# Designing a minibinder for a MoaD/ThiS family protein, swap by swap

The target is a MoaD/ThiS family protein from Thermanaerosceptrum fracticalcis.

Target sequence: MGEVREVEVLIEFFPPYRESSGLNVKRVMIDGNATTIEDLLQVLLTDVQSLHKHILLQYPWQQQILIIKNNSPVKEGEIIKDKDHLFFLPPLIGG

Starting binder: SVEARLYAFPGRPSLREARRVVREELERAKRAGDLAEMVRIAENALGALLDIKQSSGGEDLSEEEIYYFVLDIVREV

The predicted pose of the binder on its target:
């Protein structure tokens, strides 16, 4: 029990994710041993399948979505921590 | 850097000042043909403006409006 702890992440959606999901915010629980953005997205897309139209897991997420944490874009290799608050936005430049 | 220029204004930049800085940095990167740098500039500008809003208690623009402000500049370039 104490060896594996879940991480709770709050995700706030901007358009078009807000409309596609029907949610302004979503709390996502991920395995504490699997704390990358990729891990988060896998869980999120299982829970909110409508987001598959925007986010394709076979491609790098950095090209498909802008994620803001602490008023800064999430950097490559970011480790998600318990109680992180993330904003999901469309990319500013198509890429 | 675009963020350093945005933080250099006393207090906070006006929308006109912010637009000028962001546009200039994007145009420089575009002339160099550096798409990756344009992406970095746009994203860093967004982060800096969000941080400036939070720090100043600014009520002019919401986070969503700041996102569209930056997006509009990108589209102009």
């Amino acid at each position: 029990m104490g060896e594996v702890r879940e991480v709770e992440v709050l995700i706030e959606f901007f358009p078009p994710y807000r409309e596609s999901s029907g949610l302004n915010v979503k709390r996502v629980m991920i395995d504490g041993n699997a704390t990358t953005i990729e891990d988060l997205l896998q869980v999120l897309l299982t829970d909110v399948q409508s987001l598959h139209k925007h986010i394709l897991l076979q491609y790098p997420w950095q090209q498909q979505i802008l994620i803001i944490k602490n008023n800064s874009p999430v950097k490559e290799g970011e480790i998600i921590k318990d109680k992180d608050h993330l904003f999901f936005l469309p990319p500013l430049i198509g890429g | 850097s675009v963020e350093a220029r945005l933080y250099a204004f006393p207090g906070r930049p006006s929308l006109r000042e912010a637009r000028r800085v962001v546009r200039e940095e994007l145009e420089r990167a575009k002339r160099a043909g550096d798409l990756a740098e344009m992406v970095r500039i746009a994203e860093n500008a967004l982060g800096a403006l969000l941080d400036i809003k939070q720090s100043s208690g600014g009520e002019d623009l919401s986070e969503e409006e700041i996102y569209y402000f930056v997006l509009d500049i990108v589209r102009e370039v």

All structures and binding outcomes here come from computation, and none has been measured.

## Trial 1: E64->G

Can the binder's helix 4 trade a glutamate for glycine?

Prediction: E64->G is far inferior by the score to the parent, the best design so far, which here is the starting binder. E64 rests against target F14 and forms a salt bridge with target R18, while the variant has no reliable pose. Glycine removes the charge and tends to loosen helices, and either effect could be responsible.

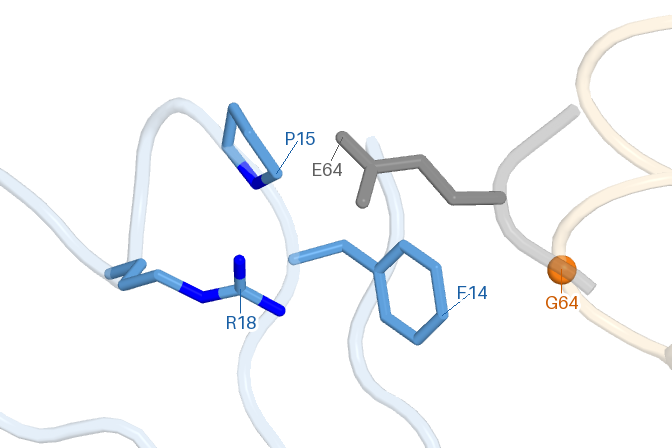
E64->G beside target F14, P15 and R18, with the old side chain gray, the new one orange and target residues blue. The close-ups each come from a single predicted structure, whose polar contacts are dashed; the text counts only contacts that most of the models share.

## Trial 2: D51->M

What happens when methionine replaces an aspartate on helix 3?

Prediction: With D51->M, predicted affinity is much lower. D51 only grazes target N71, yet the variant cannot be placed with confidence. So light a contact does not explain the loss.

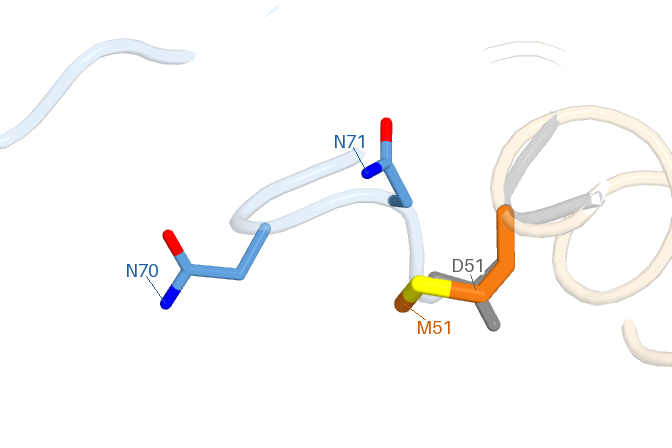
D51->M, overlaid on the parent's pose, near target N70 and N71.

## Trial 3: L71->R

How does arginine fare in place of a helix 4 leucine?

Prediction: L71->R is superior by the score and becomes the parent. Leucine sits against target L92, which arginine only brushes. Elsewhere, binder D51 settles against target N71 and binder A42 leaves target I93. Arginine's long stem and charged tip may suit a partly exposed site, though the contacts offer no clear cause.

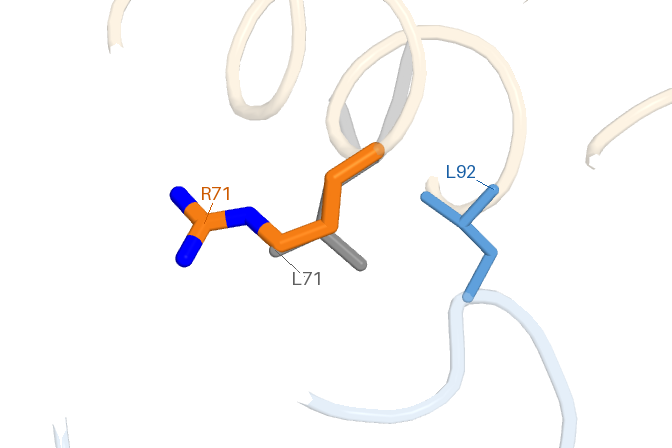
L71->R next to target L92.

## Trial 4: L50->K

Can a helix 3 leucine give way to lysine?

Prediction: Predicted affinity is far lower after L50->K. The leucine lightly touches target I68 and N71, and with lysine no dependable pose emerges. A charge may be costly so near the target's hydrophobic I68, F87 and L89.

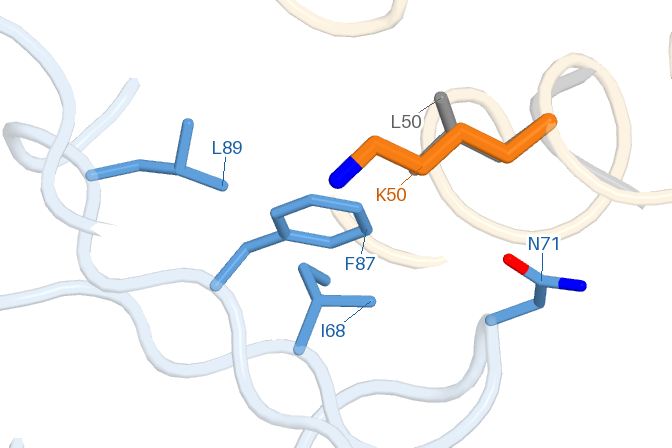
L50->K, overlaid on the parent's pose, among target I68, N71, F87 and L89.

## Trial 5: V70->W

What does tryptophan do in place of a helix 4 valine?

Prediction: By the score, V70->W is greatly inferior. Valine nestles against target L92, whereas the variant finds no convincing placement. The large indole ring probably needs more room than this spot offers.

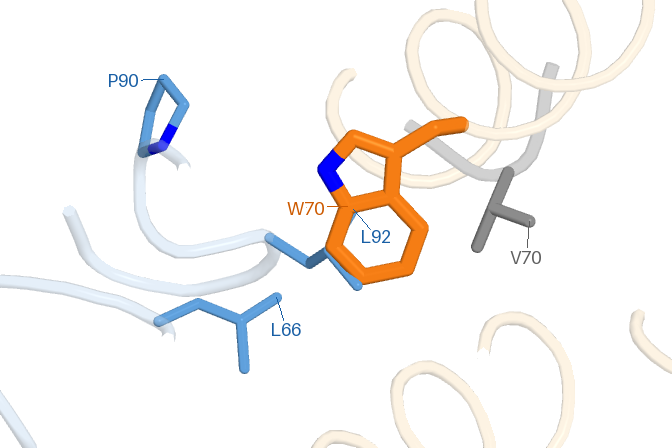
V70->W, overlaid on the parent's pose, with target L66, P90 and L92.

## Trial 6: M38->I

Does it matter whether helix 3 carries methionine or isoleucine here?

Prediction: M38->I gives much higher predicted affinity and joins R71 in the parent. Methionine skims target I93, while isoleucine makes no lasting contact with the target.

The changes lie elsewhere. Binder N44 meets target P73, and binder Q54 moves its hydrogen bond from target N71 to H85 while leaning on target F87. Binder A42 and L46 lose their packing against target L92. The branched side chain may act indirectly, by adjusting how helix 3 sits.

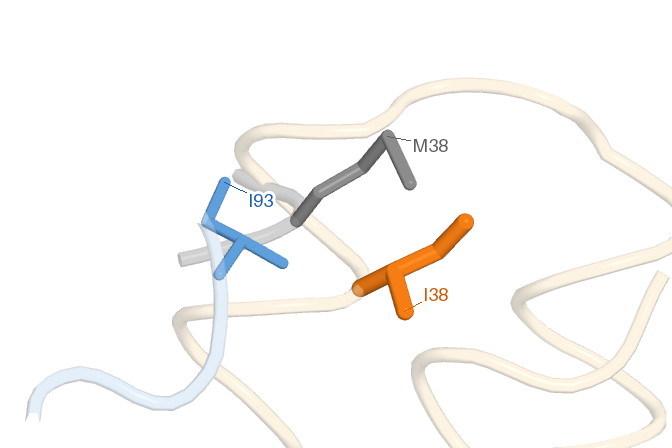
M38->I near target I93.

## Trial 7: E63->A

What follows from trimming a helix 4 glutamate to alanine?

Prediction: E63->A is far inferior by the score. E63 lies against target F14 and F87, close to the like charge of target E12. Alanine removes that apparent repulsion but keeps only the F14 contact. Binder L46 regains target L92, while binder N44 and Q54 lose the contacts gained in trial 6. Glutamate may help hold that arrangement together.

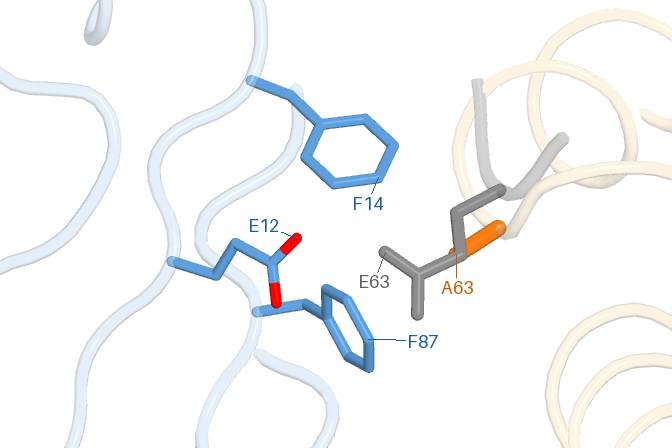
E63->A with target E12, F14 and F87.

## Trial 8: L50->F

How does an aromatic ring compare with leucine on helix 3?

Prediction: L50->F leaves predicted affinity about the same, so the parent keeps leucine. L50 by now contacts target F87, and phenylalanine reaches target L89 as well. Binder E64 gains target F14, binder Q54 returns from target H85 and F87 to N71, and binder N44 leaves target P73. These gains and losses may cancel.

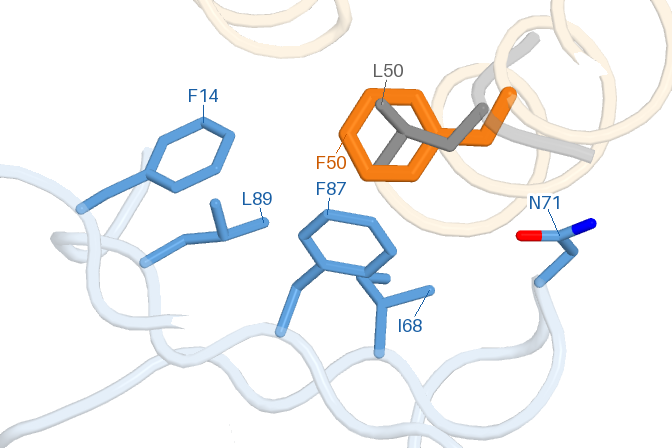
L50->F among target F14, I68, N71, F87 and L89.

## Trial 9: E63->F

What if phenylalanine takes position 63 on helix 4?

Prediction: Much lower predicted affinity follows E63->F. The ring keeps target F14 and F87 and adds I68 and L89, but the pose shifts. Binder A42 and L46 meet target L92, binder L50 moves from target F87 to N71, and binder E43 and N44 lose target L66 and P73, respectively. The extra local packing seems to come at the expense of helix 3's fit.

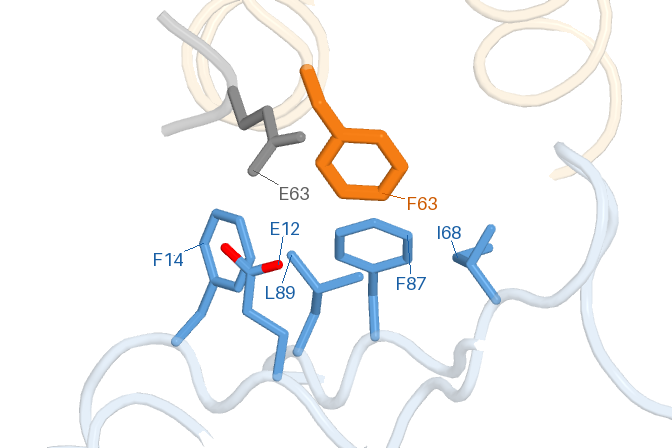
E63->F with target E12, F14, I68, F87 and L89.

## Trial 10: N44->V

Can valine stand in for an asparagine on helix 3?

Prediction: N44->V is inferior to the parent by the score. Both side chains touch target P73, but binder Q54 loses its hydrogen bond to target H85. That bond also vanishes in trial 8 without a net penalty, so valine's branching next to the backbone may be the better explanation.

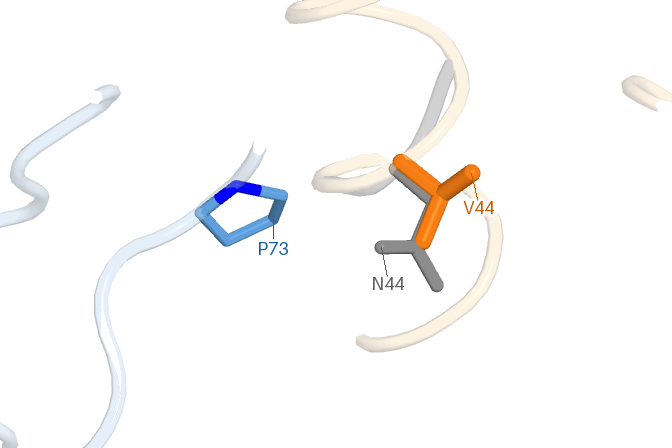
N44->V beside target P73.

## Trial 11: L46->F

How does helix 3 respond to phenylalanine at position 46?

Prediction: L46->F sharply lowers predicted affinity. Leucine makes glancing contact with target L66, L89 and L92, and the variant's pose is uncertain. Light contact need not mean spare room, and the rigid ring may crowd the interface.

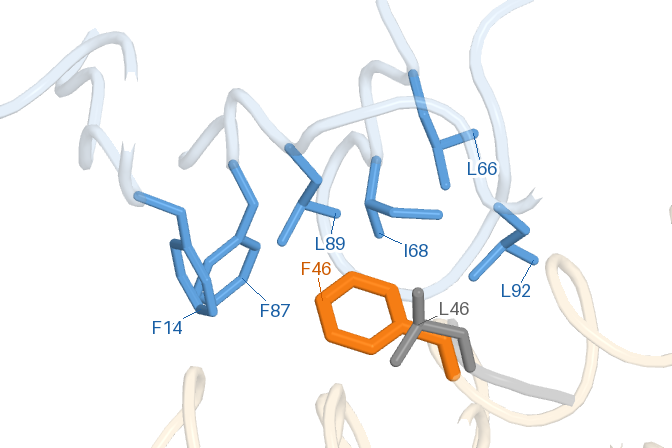
L46->F, overlaid on the parent's pose, among target F14, L66, I68, F87, L89 and L92.

## Trial 12: E63->M

Can methionine, similar in length but uncharged, replace glutamate on helix 4?

Prediction: The score rates E63->M far inferior. Methionine keeps the contacts with target F14 and F87. Binder A42 and L46 gain target L92, and binder E64 gains target F14, but binder N44, L50 and Q54 lose target P73, F87 and H85, respectively. All three replacements of E63 disturb helix 3's contacts, suggesting that the carboxylate helps set the pose.

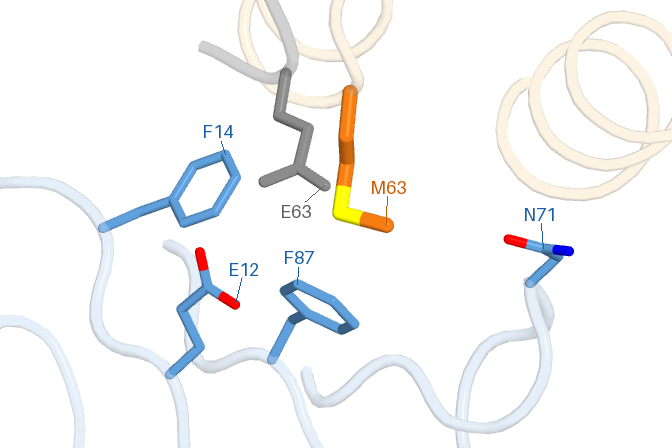
E63->M with target E12, F14, N71 and F87.

## Trial 13: N44->M

What does methionine bring to position 44 on helix 3?

Prediction: N44->M is roughly level by the score, and the parent keeps asparagine. The contact with target P73 persists, and nothing changes elsewhere. Unlike valine, both residues are unbranched at the first side-chain carbon, which may matter more here than polarity.

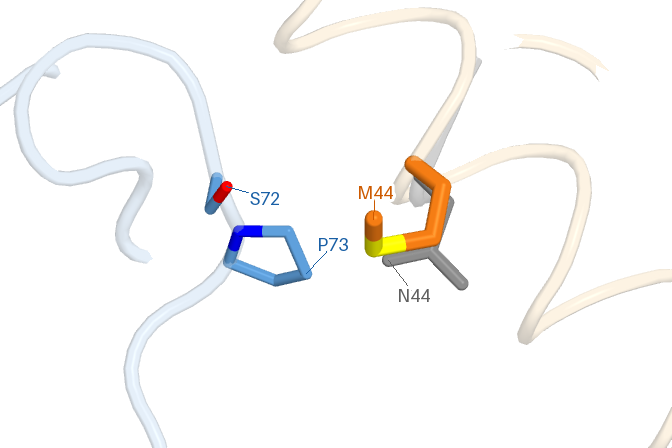
N44->M beside target S72 and P73.

## Trial 14: R71->A

What happens when this helix 4 arginine shrinks to alanine?

Prediction: Predicted affinity is far lower with R71->A. In the current parent, R71 lies against target L92, while the variant has no trustworthy pose. Alanine is probably too short to cover that leucine.

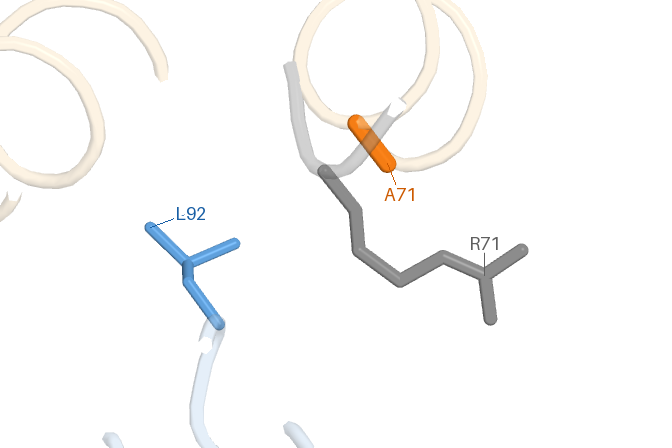
R71->A, overlaid on the parent's pose, next to target L92.

## Trial 15: E64->D

Does the length of this acidic side chain on helix 4 matter?

Prediction: E64->D has higher predicted affinity and is carried into the parent. Glutamate touches target P15 and pairs with target R18. Aspartate keeps only the salt bridge, and binder Q54 loses its hydrogen bond to target H85. The shorter acid may hold the bridge with less flexibility to give up, though the contacts alone do not explain the gain.

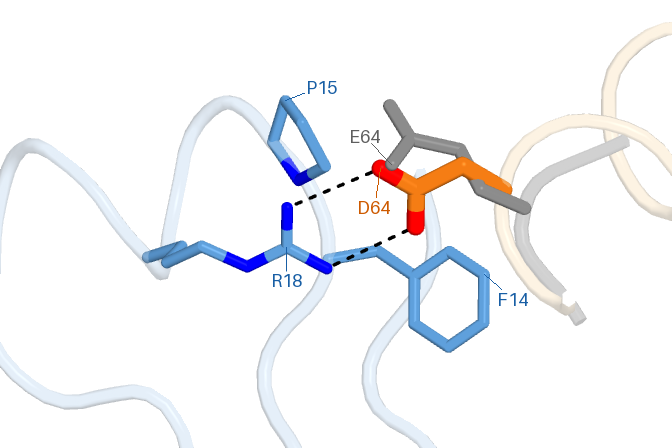
E64->D with target F14, P15 and R18.

## Trial 16: R71->Y

Can tyrosine take over from arginine on helix 4?

Prediction: R71->Y is inferior by the score, by a wide margin. Arginine rests on target L92, but the tyrosine variant cannot be positioned reliably. Since leucine and arginine both support a pose, this site may prefer an aliphatic stretch to a rigid ring.

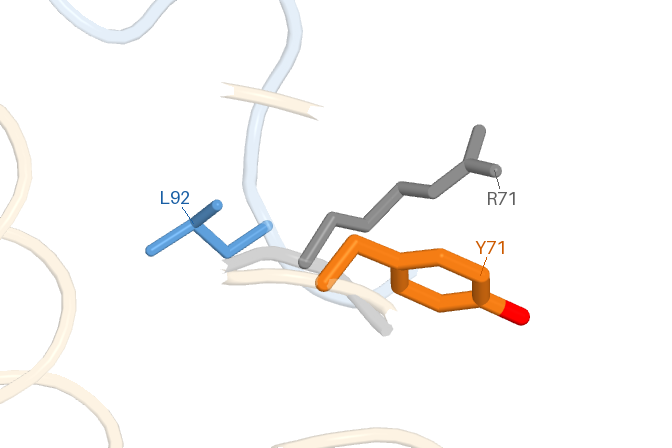
R71->Y, overlaid on the parent's pose, next to target L92.

## What this target wants from a binder

The best design carries M38->I/E64->D/L71->R, and its predicted affinity is much higher than the starting binder's, with a confidently modelled interface.

Final binder: SVEARLYAFPGRPSLREARRVVREELERAKRAGDLAEIVRIAENALGALLDIKQSSGGEDLSEDEIYYFVRDIVREV

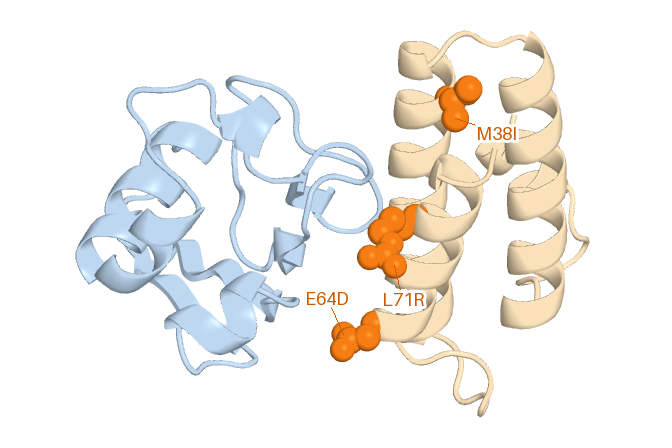
The final complex, with the target pale blue, the binder pale orange and the side chains changed by M38->I/E64->D/L71->R as orange spheres.

The predictions favor two helices covering the target's hydrophobic strands and loops. On helix 4, Y67 contacts target F14, L89, P90 and L92 and hydrogen bonds to the backbone of target P90 and P91, while binder R75 bonds to the backbone of target L92. On helix 3, L35 and V39 cover target I93, E43 meets target L66 and P73, and Q54 meets target F87. No trial swaps these binder residues, so their roles rest on the modelled structure.

Among the tested binder positions, the predictions favor modest hydrophobic side chains at 46 and 70, leucine or phenylalanine at 50 against target F87, and arginine at 71 against target L92. Position 64 does best with a short acid facing target R18, and 44 accepts asparagine or methionine. Isoleucine is favored at 38 despite lacking a steady contact, as are aspartate at 51 and glutamate at 63, even with target E12 nearby.

They disfavor aromatic rings at 46, 70 and 71, lysine at 50, valine at 44, glycine at 64, alanine at 71, and the nonpolar replacements tried at 51 and 63.